Engineer: The target is a homing endonuclease from an unclassified Caudoviricetes virus.

Target sequence: MTARKMPGKDYFLKYLHYNEGTGDFTWKKRDLCDFKTLNAFGTFNTRFGGKSAGGKNTGKTGKTYREIRLHDKSYLAHRIAWVICNGSIEDGHDIDHINGDGTDNRICNLRSVTRSDNGKNQRLRIDNTSGATGVYNLPNGTYLVQISHSGKRHNVGTFSNFNKAVAARKEAERRNGYHENHGEKIPL

Starting minibinder: QYLTSYMPRQELEAYLREWRRARGLDPDIDFNAGYDREEDGYSPTAHLTEEEKEEFNEFVLEQL

Backbone model:
């Protein structure tokens, strides 16, 4: 899936203050050019600038983590902290909380560990909420259809009707000779 | 960028549910379906068109 290609530390430091001793993140005030409108710019600097960044989120396993959304993308706060302090996250590693408290992001409470059987065994399963493999609900009320080929996800399309999305997934499977686990080259 | 580009995920999802309600859609969906929650770079709005993003952001700003 990923070498977990994070932005570099300079990217995060442009927008965030990180306190290594408390684990806290705060937003820096922004330039107008970061926003599409003057209203969005003013609102951000009034309500977020200089204040605590991010929020708590709880995964399906019941673990609570802090998450920071930056430029429309979510990042785990402990992973940001590691990148700021150490430059990068080692390929094949996850960042773990030593005391088990996913909200305690002091650098002294973080460690780099291999993404071994624990990480693989506790991953969120994809096949549960829409009732159809490769079919995902979107916020605008439509359905995204994806298919995996050669270890990469490919978008088949978006559909307003669930049954049409399922049919499109099945057609894509048939057209591609869906043999993902065989290692065979399947032309698209 | 829109203000929602920085909004914490729980607040963002609450607004997405309200936006679905306002359009007569079922608000009770799992925005994370099909994505690994422990993976950096996830965005529940990544597949919205620019027009839809503008509409959603205007909706949110009207609530603030």
């Amino acid at each position: 899936m990923t070498a977990r290609k994070m932005p570099g530390k300079d990217y995060f430091l442009k927008y965030l203050h990180y306190n290594e001793g408390t684990g806290d993140f705060t937003w820096k005030k922004r330039d107008l050019c970061d926003f599409k409108t003057l209203n969005a710019f003013g609102t951000f600097n009034t309500r977020f600038g200089g204040k605590s960044a991010g929020g708590k989120n709880t995964g399906k396993t019941g673990k609570t983590y802090r998450e920071i959304r930056l430029h429309d993308k979510s990042y785990l706060a402990h992973r940001i902290a590691w990148v700021i302090c150490n430059g990068s996250i080692e390929d094949g590693h996850d960042i773990d909380h030593i005391n088990g408290d996913g909200t305690d992001n002091r650098i002294c409470n973080l460690r780099s560990v291999t993404r071994s059987d624990n990480g693989k065994n506790q991953r969120l399963r994809i096949d549960n909420t829409s009732g159809a493999t490769g079919v995902y609900n979107l916020p605008n009320g439509t359905y995204l259809v994806q298919i995996s080929h050669s270890g990469k996800r490919h978008n088949v399309g978006t559909f307003s009707n669930f049954n049409k999305a399922v049919a499109a997934r099945k057609e894509a499977e048939r057209r591609n000779g869906y043999h993902e686990n065989h290692g065979e080259k399947i032309p698209l | 960028q829109y203000l929602t580009s920085y909004m914490p995920r729980q607040e963002l999802e609450a607004y997405l549910r309200e936006w679905r309600r306002a359009r007569g859609l079922d608000p009770d969906i799992d925005f994370n379906a099909g994505y690994d929650r422990e993976e950096d770079g996830y965005s529940p709005t990544a597949h919205l068109t620019e027009e839809e993003k503008e509409e959603f952001n205007e909706f949110v700003l009207e609530q603030l």

Analyst: All structures and binding effects here are computed predictions, not experimental findings.

Engineer: Any binding benefit from Q10S, L12I, D30N and L64F?

Analyst: None. Together they are a predicted liability. In the binder's first helix, Ser10 loses glutamine's hydrogen bond to the target's Lys56 backbone, and Ile12 only grazes target Arg69. Those losses may outweigh the terminal Phe64's added packing on target Thr43. The starting design remains the reference.

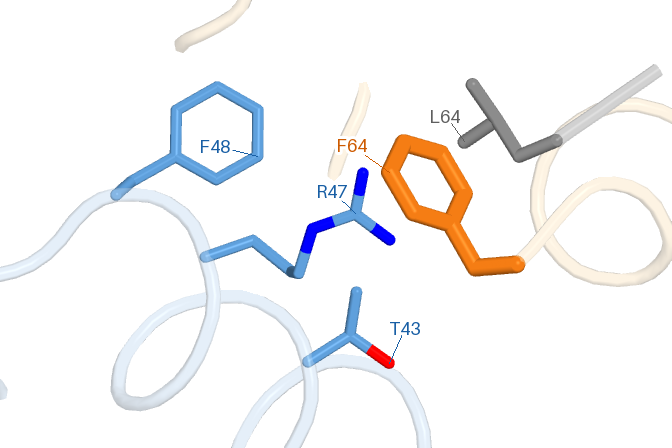
L64F beside target Thr43, Arg47 and Phe48, with the old side chain gray, the new one orange and target residues blue. Here and below, any dashes link polar atoms that lie close in one sampled model; some don't hold up in repeat predictions, and the text doesn't count them.

Engineer: Do the loop mutations R37Y and E38G sacrifice binding strength?

Analyst: No, predicted strength is preserved. Binder Arg37's hydrogen bond to the target's Thr58 backbone goes, apparently at little cost, and Glu38 has little contact to lose. The reference stays.

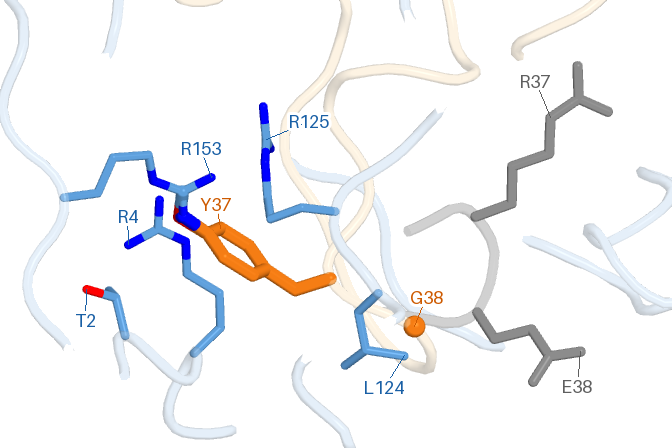
R37Y and E38G near target Arg4, Leu124 and Arg125, with the old binder laid onto the new pose.

Engineer: Which binds more tightly, the reference or a mutant with S5A, D28N, R37Y and H47G?

Analyst: Neither; they look equivalent in the model, so the reference stands. Like serine, binder Ala5 pairs its backbone with target Asp72, which needs no hydroxyl. Loop positions 28 and 47 make no lasting contact either way.

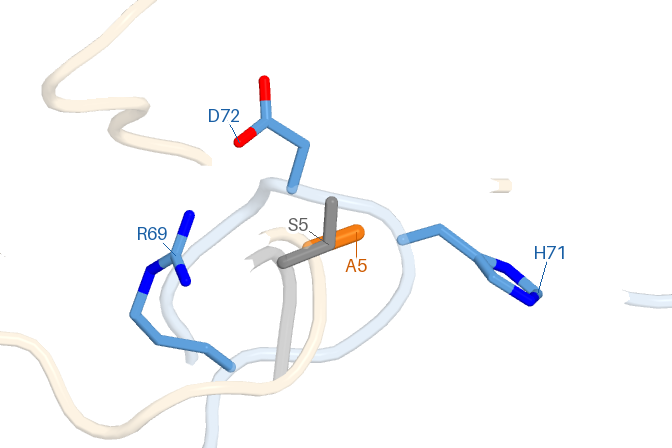
S5A beside target Arg69, His71 and Asp72.

Engineer: Does a mutant with Q1F, R37Y, E38G and H47F gain or lose affinity?

Analyst: It gains predicted affinity and becomes the reference. Binder Phe47 packs against target Leu138 and Leu144, a hydrophobic contact that histidine lacks, while Phe1 keeps glutamine's contacts. R37Y with E38G is neutral, which points to one or both phenylalanines, though the pose also shifts.

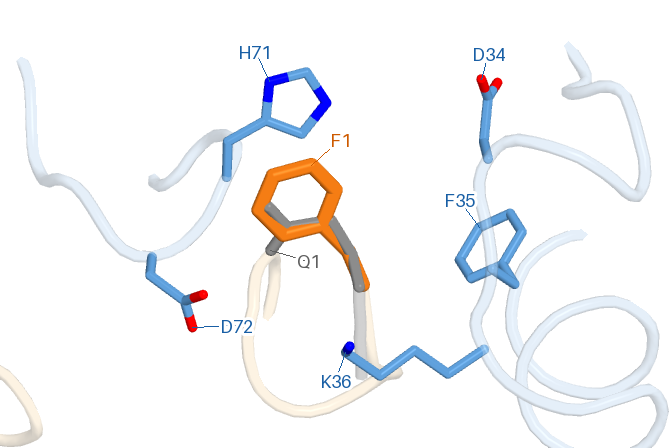
Q1F beside target Asp34, Phe35, Lys36 and His71.

Engineer: Tighter or looser binding after Y2F, Y6G, D30E and D40E?

Analyst: Looser, by prediction, so we keep the reference. In the binder's opening loop, Phe2 leaves target Lys36, and Gly6 removes a ring nestled among target Trp27, Phe44, Leu70 and His71. The longer binder Glu40 loses aspartate's salt bridge to target Arg79. Any of these could contribute.

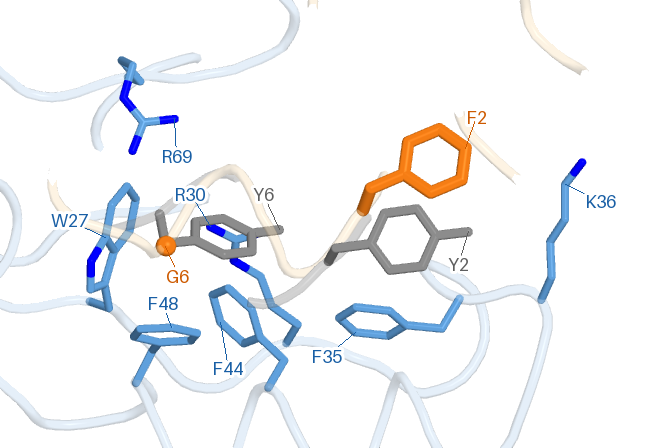
Y6G and Y2F near target Trp27, Lys36, Phe44 and Phe48.

Engineer: Are S43T and L48I expected to increase affinity?

Analyst: No; a decrease is expected, and the reference holds. Binder Thr43 loses serine's hydrogen bond to the target's Asp72 backbone, and Ile48 loses leucine's packing on target Asn140. Both branch close to the backbone, which may suit this loop poorly.

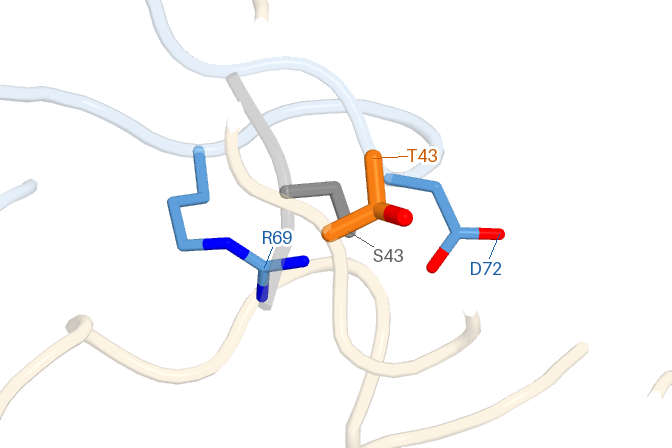
S43T near target Arg69 and Asp72, with the old binder laid onto the new pose.

Engineer: Any binding benefit from the loop mutations T4V and I29V?

Analyst: Yes, a predicted benefit, making this the new reference. Binder Val4 keeps the backbone hydrogen bond to target Arg69, while Val29 loses contact with target Asn137. Binder Phe1 trades its backbone bonds for packing on target Phe35, Ala40 and Thr43, but the cause of the gain is unclear.

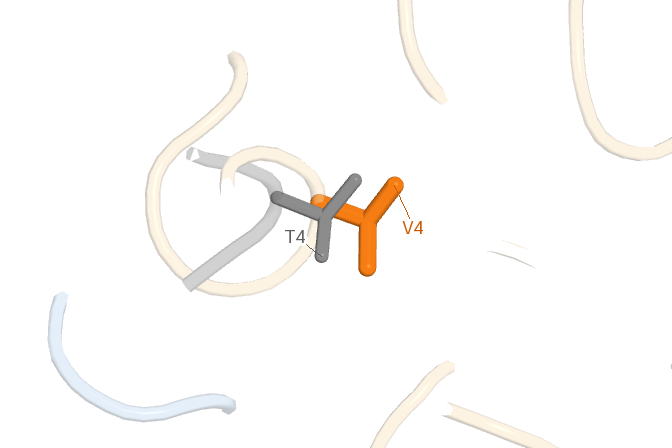
T4V, with no target residue close enough to draw.

Engineer: Do E13V, F56L, E58Q and Q63R sacrifice binding strength?

Analyst: No, modelled strength improves, and all four carry forward. These helix positions have no steady target contact before or after, so any effect is probably indirect. The pose shifts, bringing binder Phe31 onto target Asn137 and Leu138, and binder Tyr35 onto target Leu76.

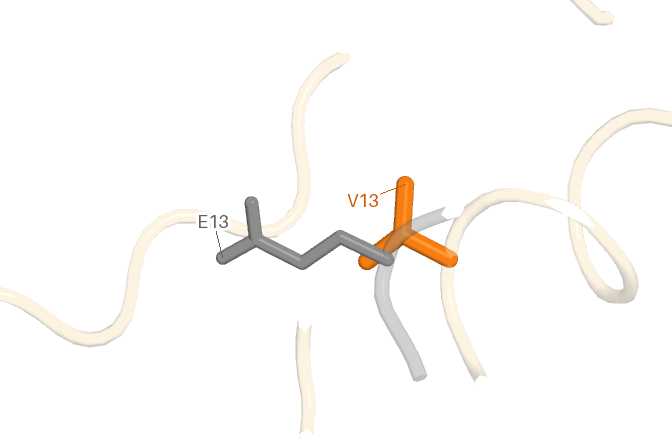
E13V, with no target residue near enough to show.

Engineer: Which binds more tightly, the reference or a mutant with M7Q, Q10L, L25Q and Y35R?

Analyst: The reference, by a wide predicted margin, so it stays. The mutant cannot be placed reliably, leaving its contacts unknown. Leucine cannot reproduce binder Gln10's hydrogen bond to target Asn57. The mutant also lacks loop residue Tyr35, which packs on target Tyr65 and Leu76 and bonds to Glu67.

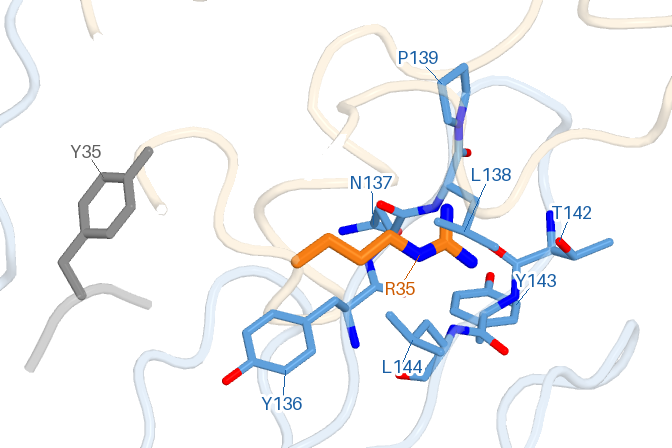
Y35R laid onto the earlier design's pose, near target Tyr136, Asn137, Leu138 and Pro139.

Engineer: Does a mutant with R20K, N32G, E39K and F47Y gain or lose affinity?

Analyst: It loses a great deal of predicted affinity and is dropped. Binder Lys39 replaces a salt bridge to target Arg115 with like charges. In the first helix, Lys20 lacks arginine's hydrogen bonds to the target's Leu138 and Pro139 backbone. The more polar binder Tyr47 leaves target Leu138 and Leu144 as the pose moves.

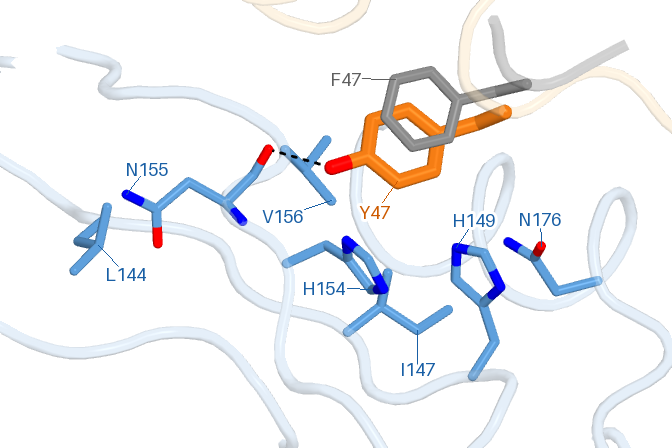
F47Y near target Leu144, Ile147, His154, Asn155 and Val156.

Engineer: Tighter or looser after Y37E and L48E?

Analyst: Looser in the model, leaving the reference unchanged. Binder Tyr37 lies on target Arg123, Leu124 and Arg125, whereas Glu37 sits by target Gly59, Lys60 and Tyr65. Binder Glu48 loses contact with target Asn140, as isoleucine does, hinting that leucine fits there better.

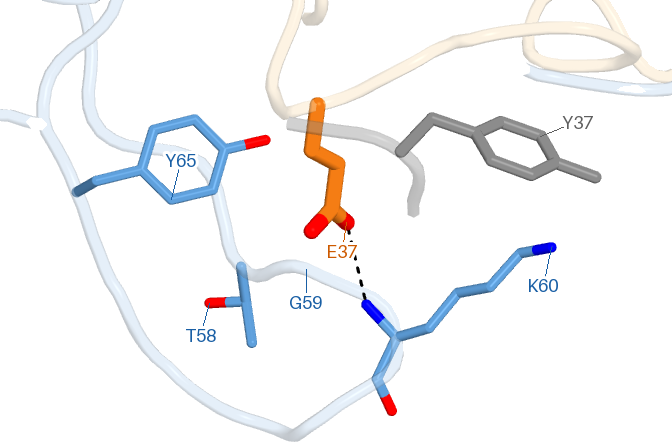
Y37E near target Gly59, Lys60 and Tyr65, with the old binder laid onto the new pose.

Engineer: Are Y6I and Y37A expected to increase affinity?

Analyst: No; little change is expected, so the reference remains. Binder Ile6 still packs on target Trp27, Phe44 and Leu70 without tyrosine's hydrogen bond to target His71, suggesting that hydrophobic bulk matters most. Binder Ala37 settles by target Asn57 and Thr58, so that ring seems dispensable too.

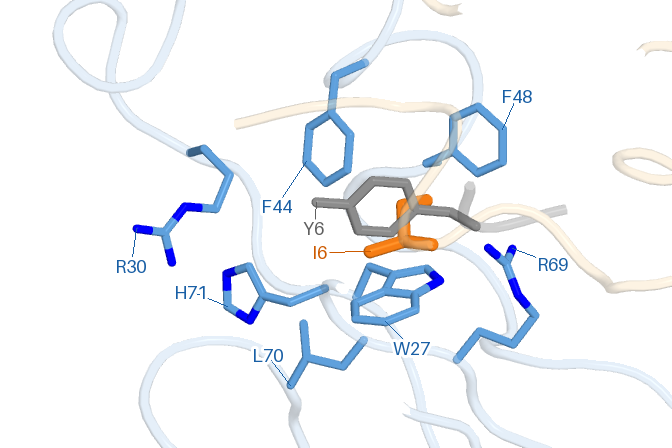
Y6I among target Trp27, Phe44, Phe48 and Leu70.

Engineer: Any binding benefit from Y6F and E39D?

Analyst: None. They are a predicted liability and aren't kept. Binder Phe6 retains the packing without the hydrogen bond, while the shorter Asp39 loses the salt bridge to target Arg115. Since Ile6 also lacks that hydrogen bond, E39D is the likelier cause, though it isn't isolated.

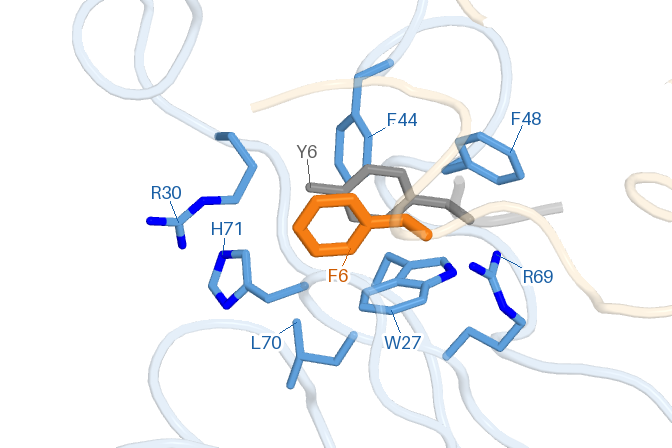
Y6F among target Trp27, Phe44, Leu70 and His71.

Engineer: Do Y6S, L12K, E39R and D40V sacrifice binding strength?

Analyst: Yes, a great deal by prediction, and the reference stands. No dependable pose emerges, so the reasons are conjecture. Binder Ser6 is small and polar for a hydrophobic pocket, while Arg39 and Val40 remove the acids that pair with target Arg115 and Arg79.

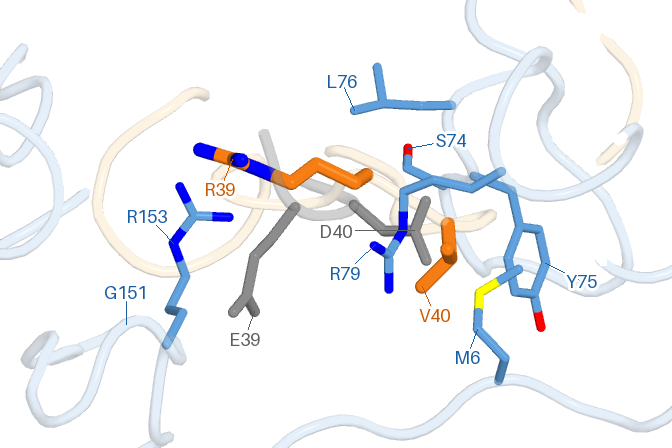
D40V and E39R laid onto the earlier design's pose, near target Tyr75, Leu76, Arg79 and Arg153.

Engineer: Which binds more tightly, the reference or a mutant with F1Q, D40Y, G41S and K53L?

Analyst: The reference is predicted to, and is retained. Binder Tyr40 gives up the salt bridge to target Arg79 and the hydrogen bond to the Leu76 backbone. Leu53, in the second helix, loses a salt bridge to target Asp72. Binder Ser41's new hydrogen bond to target Glu67 apparently cannot compensate.

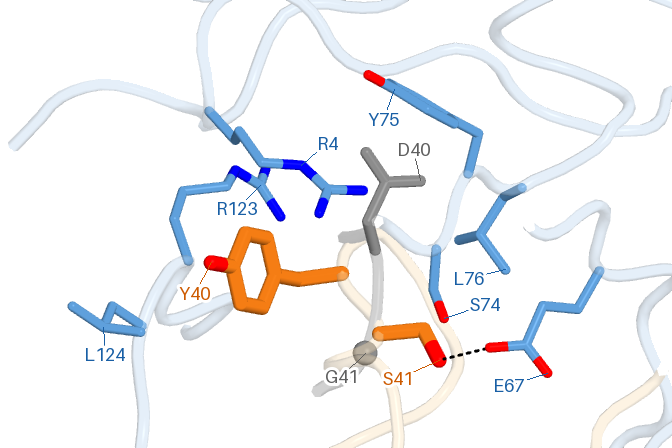
D40Y and G41S near target Arg4, Glu67, Tyr75 and Leu76.

Engineer: Which design is best overall?

Analyst: The one carrying Q1F, T4V, E13V, I29V, R37Y, E38G, H47F, F56L, E58Q and Q63R. It is predicted to bind far better than the start, with a confidently modelled interface.

Final sequence: FYLVSYMPRQELVAYLREWRRARGLDPDVDFNAGYDYGEDGYSPTAFLTEEEKEELNQFVLERL

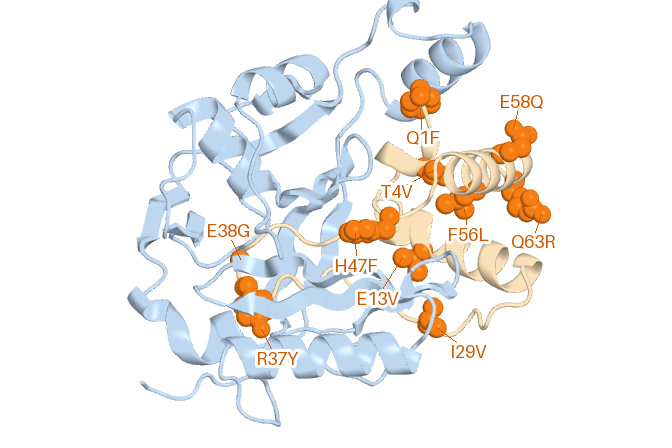
The final complex, with the target pale blue, the binder pale orange and the changed side chains as orange spheres.

Engineer: What does this target want from a binder?

Analyst: The predictions favor two binder loops carrying much of the interface. The opening loop offers backbone bonds to target Arg69 and Asp72, and a bulky residue at position 6, tyrosine or isoleucine, against target Trp27, Phe44 and Leu70. The central loop offers Glu39 and Asp40 to target Arg115 and Arg79, and Phe47 to target Leu138 and Leu144. Binder Gln10, Arg20, Tyr35, Ser43 and Lys53 add polar contacts, Leu48 adds packing, and position 37 is fairly tolerant.

Mutations come in groups, so individual roles are inferred. Still, the predictions argue against glycine or serine at 6, branching near the backbone at 43 and 48, and changing the charge or length of either acid.